# Fitting a minibinder to an LprI family protein

How can a small protein grip a helical surface where greasy side chains lie among amides and charges? Covering the greasy ones is favorable, but each polar group that loses its water needs a new partner. That is the problem posed by this target, a lysozyme inhibitor LprI family protein from Nostocales.

The target sequence, which may be one domain of the protein: MNVCTQLSYQNADQKLNQVYQQLLPKLEKSRRQKLIFAQQAWIKFRDTSCEFEKSRYEQGSIVATVYLTCLEKTTKQRTQQLQEYLKPDP

The starting minibinder, 84 residues long: SSSRRRRVRRAWRRFERRYEKKFGKEGAKIVVPSTIQSFFLDQVALSLENGIDLESALNSAASYMSPELQEVFKEFLKIVKEAS

Predicted starting complex, target first:
Amino acid sequence: MNVCTQLSYQNADQKLNQVYQQLLPKLEKSRRQKLIFAQQAWIKFRDTSCEFEKSRYEQGSIVATVYLTCLEKTTKQRTQQLQEYLKPDP
Amino acid sequence: SSSRRRRVRRAWRRFERRYEKKFGKEGAKIVVPSTIQSFFLDQVALSLENGIDLESALNSAASYMSPELQEVFKEFLKIVKEAS
């Protein structure tokens, strides 16, 4: 159901943003800039990758479901990556 | 640059309300996800800190978005220009 898929992606997006906002102010200024650029590139990669994945389908509710599921999956993966950065550096 | 940041934030709230009116609160979050909003505003703030003018900062930040989101951000850019 598209409503359930939309809600799942929205929850993953909110969690990623929460982790990102916790991490960003803990970094030195130069590292903040590097993280901002990395996130920008990641968003582009995610969006284009999920566009590629949905391109297997032409029409119908399946297209939106495939796209949103791809976004949710990749967003959850990015959250885990950023959570590793919240651990103290040695 | 703090006054320019405040102007951008005010414009963003006005833009967000417009989108909530069209799409509902949940629909607005799907159109402009929280991570996209944060990265756009962070990129603008970084550009302003580096001495880049506001219009160039906004255009540059928007250029990294998907074509779909670039169309959405065109309306936001109009609101910011009108607020100046």

The binder engages mainly through its second helix. There, Ser34, Thr35, Ser38 and Asp42 supply hydrogen bonds to a patch formed by the target's Asp13, Asn17, Tyr20 and Gln21. Binder Ile36 and Phe39 rest against target Ile43, and binder Leu46 against target Gln33 and Phe37.

Every structure here is computed, and every verdict on binding is inferred from those structures, with nothing measured. Each candidate carries a mutation in the binder and is compared with the parent, the best design up to that point.

1. Problem: Does P33T make the binder stick better to the target? Solution: No, predicted binding is worse. Binder Pro33 sits in a loop just before the second helix and only grazes target Tyr9 and Asp13. With threonine, the binder cannot be placed reliably. Proline restricts the backbone, so its value may lie in shaping the approach to the helix. The parent stays.

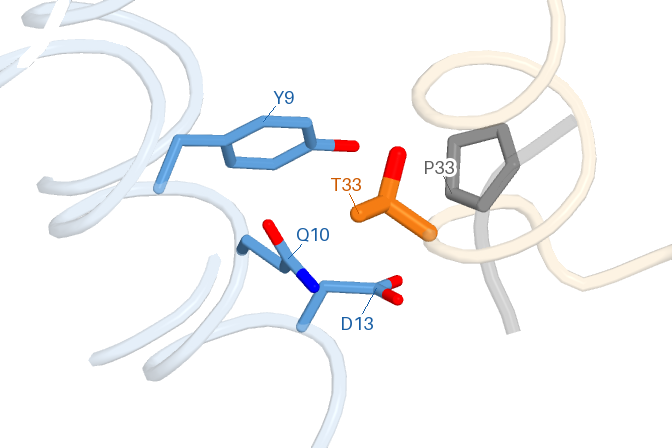
P33T laid onto the parent's pose, with the old side chain gray, the new one orange, and target Tyr9, Gln10 and Asp13 blue. Here and below, any dashes link polar atoms that lie close in one sampled model; the text follows the consensus of the predictions, so the two can differ.

2. Problem: For the K29T candidate, in which direction does binding move, if any? Solution: Downward: modelled binding deteriorates. Lys29, in a binder loop, brushes target Gln10 and Gln14, and the threonine version has no dependable docking arrangement. Such faint contacts do not explain the loss. Lysine is kept.

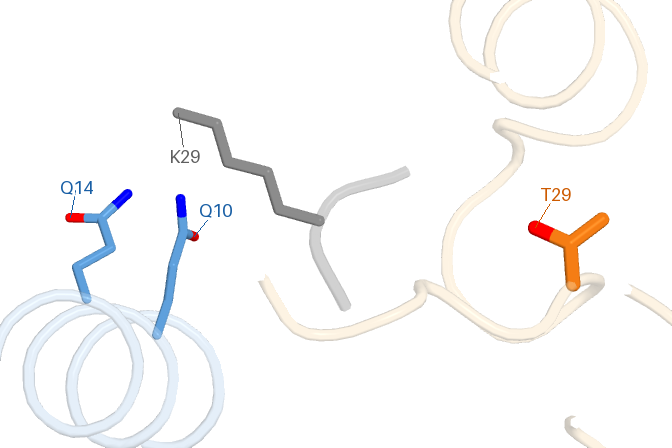
K29T superimposed on the parent's pose, beside target Gln10 and Gln14.

3. Problem: What does S38N do to binding? Solution: It is predicted to impair it. From the second helix, binder Ser38 hydrogen-bonds to target Asn17 and Gln21. With asparagine, the binder's position becomes uncertain. An amide can form hydrogen bonds too, but it is bulkier and probably cannot match the geometry of the small hydroxyl. The mutation is dropped.

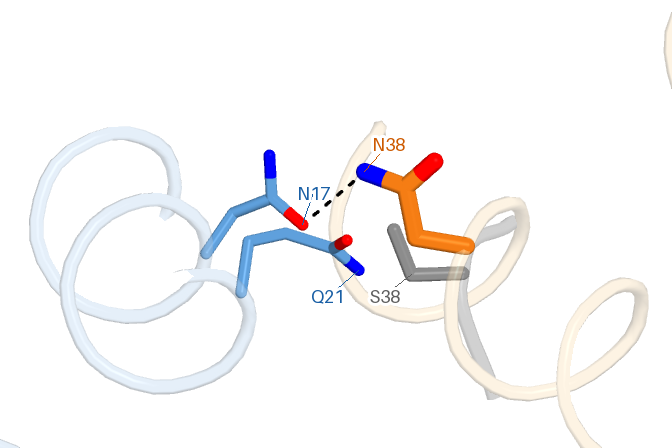
S38N with target Asn17 and Gln21.

4. Problem: After the S66D mutation, does binding go down? Solution: Yes, computed binding falls. Ser66 lies in a binder loop with no lasting target contact, and the aspartate candidate yields no trustworthy complex. The added charge or an altered loop shape could be responsible, but the contacts offer no answer. Serine remains.

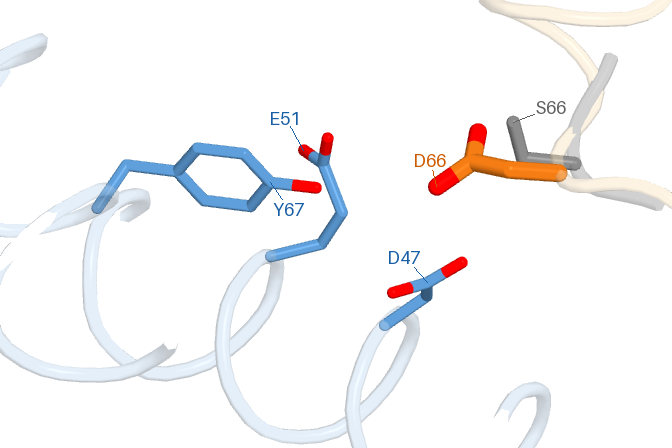
S66D overlaid on the parent's pose, with target Asp47, Glu51 and Tyr67.

5. Problem: Is S38A worth making? Solution: Probably not; binding is predicted to fall. Alanine lacks the hydroxyl through which binder Ser38 bonds to target Asn17 and Gln21, and no clear binding mode emerges. Since alanine is small and generally favors helices, the result suggests that this position needs the hydroxyl as well as a compact shape. The starting design is still the parent.

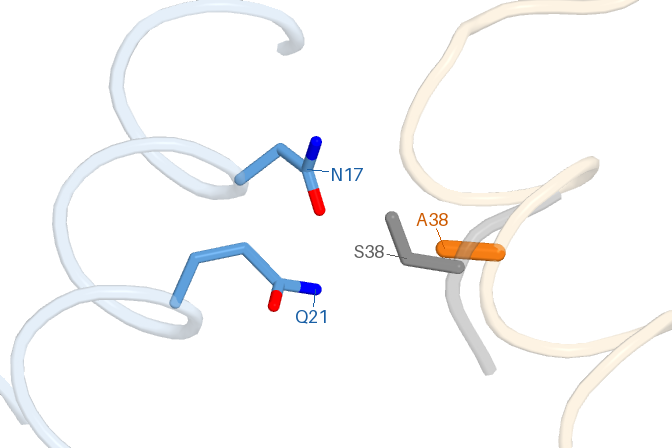
S38A beside target Asn17 and Gln21.

6. Problem: Does M65F do anything to binding at all? Solution: Yes, it greatly strengthens predicted binding. In this comparison, neither methionine nor phenylalanine at this loop position touches the target consistently. The changes appear elsewhere: binder Asp42 now nestles against target Tyr20 and Leu24, and binder Gln43 hydrogen-bonds to target Gln33. Meanwhile, binder Glu26 loses its bond to target Gln10, and binder Leu46 leaves target Phe37. The rigid ring may help indirectly, by settling the binder's own packing. This candidate becomes the parent.

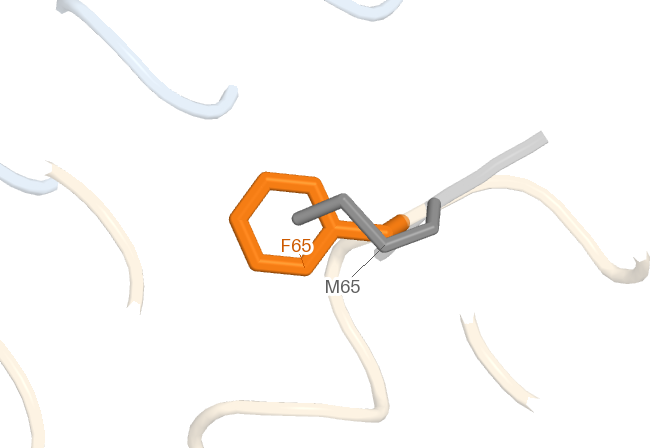
M65F, with no target residue near enough to be drawn.

7. Problem: Does D42G give the binder a better hold on the target? Solution: No, modelled binding is far worse. Binder Asp42, on the second helix, hydrogen-bonds to target Tyr20 and lies against both that residue and Leu24. Glycine removes the side chain and leaves the docking unresolved. The lost contacts are a likely cause, perhaps compounded by glycine's tendency to loosen helices. Aspartate stays.

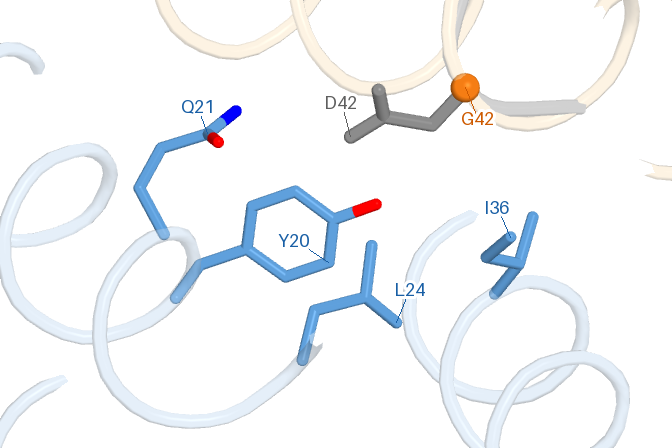
D42G laid onto the parent's pose, among target Tyr20, Gln21, Leu24 and Ile36.

8. Problem: Which way, if any, does Q43D shift binding? Solution: Neither way: the prediction is about the same. On the second helix, binder Gln43 bonds to target Gln33 and leans on target Ile36. Aspartate keeps the Ile36 contact and bonds to target Gln40 instead, while binder Ile30 loses touch with target Gln6. Trading one amide partner for another appears to be an even exchange, and the parent is retained.

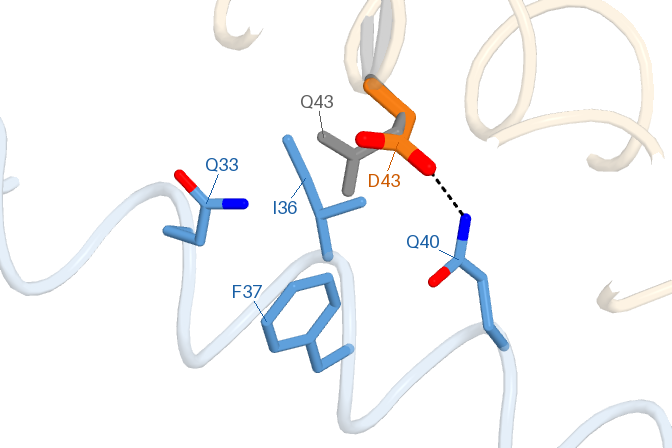
Q43D with target Gln33, Ile36, Phe37 and Gln40.

9. Problem: What effect does E49F have on binding? Solution: It severely impairs computed binding. Binder Glu49, toward the end of the second helix, only just reaches target Lys29, and the phenylalanine candidate finds no convincing placement. Opposite charges attract even without close contact, so swapping a carboxylate for an oily ring may forfeit a useful pull. Glutamate is kept.

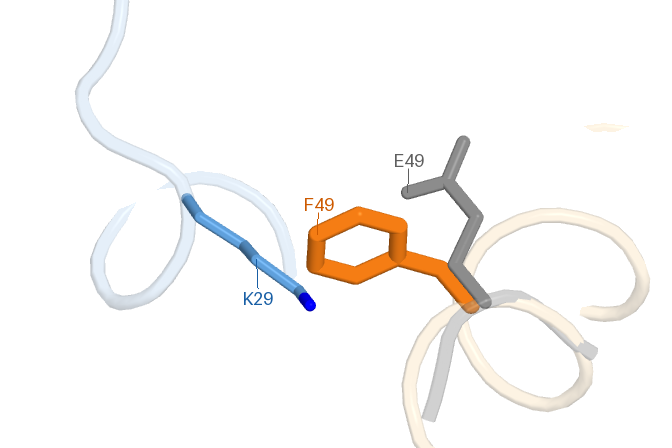
E49F superimposed on the parent's pose, near target Lys29.

10. Problem: Does binding drop after the Q43G mutation? Solution: No, it is predicted to rise instead. Glycine gives up the bond from binder Gln43 to target Gln33 and merely skims target Ile36 and Gln40. However, binder Phe39 gains a backbone hydrogen bond with target Gln40 and packing against target Trp42, and binder Arg5 bonds to target Gln21. Binder Ile30 parts from target Gln6, and binder Asp42 from target Leu24. Removing the side chain plausibly lets the helix seat more closely than glutamine or aspartate allows. Q43G joins M65F in the new parent.

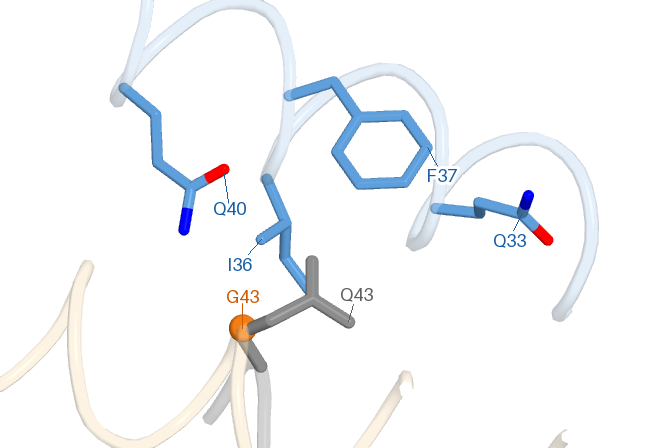
Q43G facing target Gln33, Ile36, Phe37 and Gln40.

11. Problem: Is S38N worthwhile in this new parent? Solution: Probably not; a large fall in binding is predicted. Binder Ser38 now rests against target Tyr20 while bonding to target Asn17 and Gln21. Asparagine preserves only the bond to Asn17, and binder Arg5 also loses its link to Gln21. Together with the alanine result, this points to a snug polar space suited to serine, which stays.

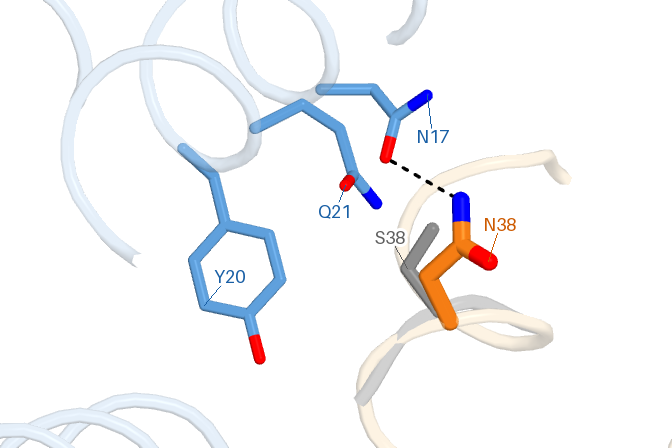
S38N with target Asn17, Tyr20 and Gln21.

12. Problem: Does L46E change binding at all? Solution: Not really; it is modelled as neutral. In this parent, Leu46 on the second helix lies against target Gln33 and Phe37, whereas glutamate lies against target Gln33 and Ile36. Glutamate's methylene groups may supply enough packing while its charge stays in water. The mutation is not carried forward.

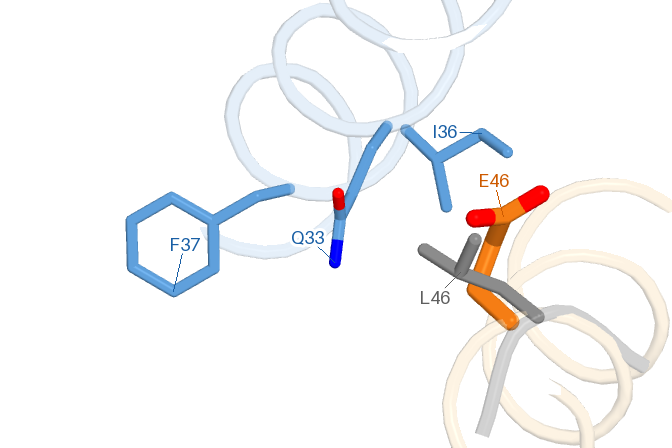
L46E beside target Gln33, Ile36 and Phe37.

13. Problem: Does I36E help the binder stick to the target? Solution: No, it makes predicted binding worse. Binder Ile36, early in the second helix, touches target Ile43. Glutamate keeps that contact and adds a salt bridge to target Arg46, but also approaches the negatively charged target Asp13. Binder Ile30 regains target Gln6, while binder Arg5 and Tyr64 lose target Gln21 and Ala41, respectively. Repulsion and the cost of partly burying a charge probably outweigh the salt bridge. Isoleucine remains.

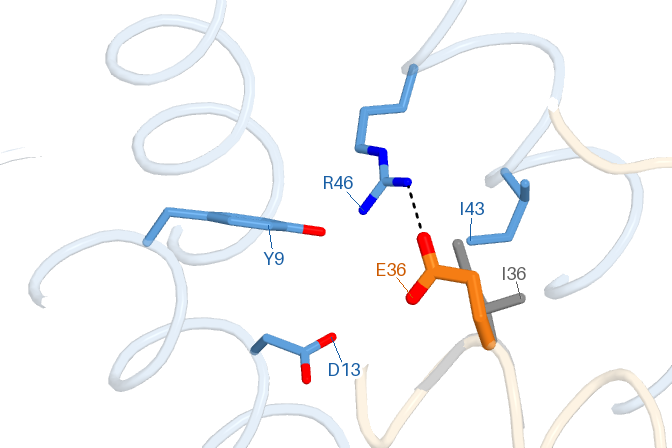
I36E among target Tyr9, Asp13, Ile43 and Arg46.

14. Problem: For N50Q, what is the direction of any change in binding? Solution: No clear change is predicted. Binder Asn50, on the second helix, scarcely reaches target Gln33, and the longer glutamine forms a hydrogen bond with it. A peripheral bond often just replaces one with water, which may be why this one earns so little. The parent stands.

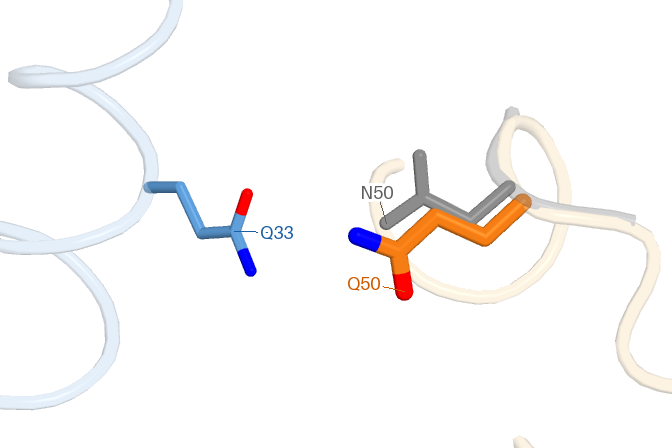
N50Q next to target Gln33.

15. Problem: How does R5V affect binding? Solution: It leaves computed binding essentially unchanged. Arg5, on the binder's first helix, hydrogen-bonds to target Gln21. Valine makes no persistent contact, while binder Ile30 returns to target Gln6. The arginine's bond seems either dispensable or easily compensated. With no gain, the parent is kept.

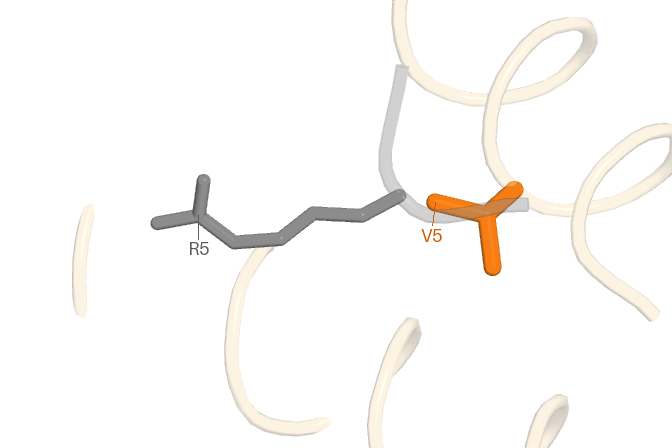
R5V with the parent laid onto the candidate's pose, and no target residue close enough to be drawn.

16. Problem: After D42E, does binding go down? Solution: Yes, it is predicted to go down sharply. In this parent, Asp42 hydrogen-bonds to target Tyr20 and fits against target Tyr20 and Ile36. Glutamate touches target Leu24 and Ile36 but loses Tyr20. The backbone bond between binder Phe39 and target Gln40 also disappears, as do the contacts of binder Arg5 with target Gln21 and binder Tyr64 with target Ala41. The charge is unchanged, so the extra methylene probably misplaces the carboxylate and disturbs the helix's seating. Aspartate is retained.

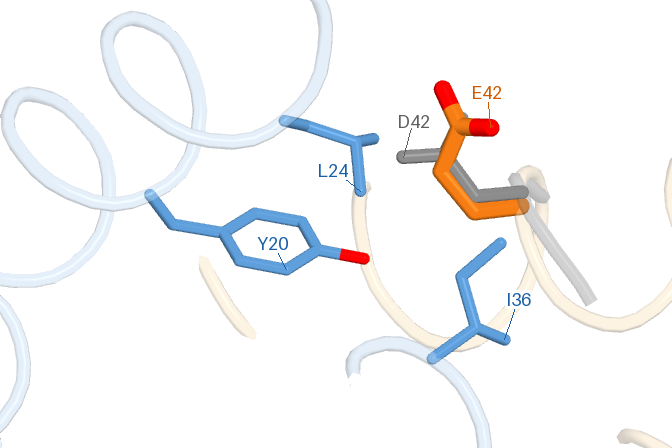
D42E with target Tyr20, Leu24 and Ile36.

The best design overall is candidate 10, which carries M65F and Q43G. Its predicted binding is far better than that of the starting design, and its interface is modelled with confidence.

Its sequence: SSSRRRRVRRAWRRFERRYEKKFGKEGAKIVVPSTIQSFFLDGVALSLENGIDLESALNSAASYFSPELQEVFKEFLKIVKEAS

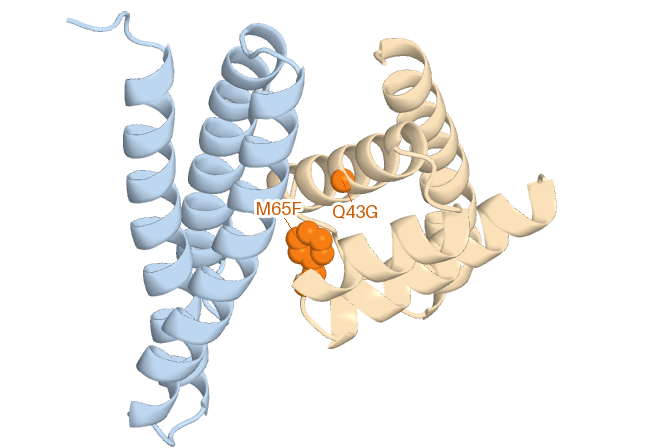
The whole final complex, with the target pale blue, the binder pale orange, and the M65F and Q43G sites as orange spheres.

The predictions favor a binder whose second helix lies close to the target and presents short polar side chains. Binder Ser38 suits target Asn17 and Gln21, and binder Asp42 suits target Tyr20. At both positions, the larger and the smaller replacement each fare worse. Binder Ser34 and Thr35 hold target Asp13, and binder Phe39 packs among target Tyr20, Gln39, Trp42 and Ile43, although no candidate tests these positions.

Around that core, the predictions favor proline at binder position 33, lysine at 29, serine at 66, nonpolar isoleucine at 36 and glycine at 43. They also favor glutamate at 49 and phenylalanine at 65. In the final model, the former makes a salt bridge with target Lys29 and the latter reaches target Ile43. Binder positions 5, 46 and 50 tolerate the substitutions tried.

For predicted binding, avoid resizing binder Ser38 or Asp42, placing an acid near target Asp13, or replacing the acid near target Lys29 with an aromatic ring. A new hydrogen bond or salt bridge does not by itself promise a gain, so judge it by what happens to the fit around it.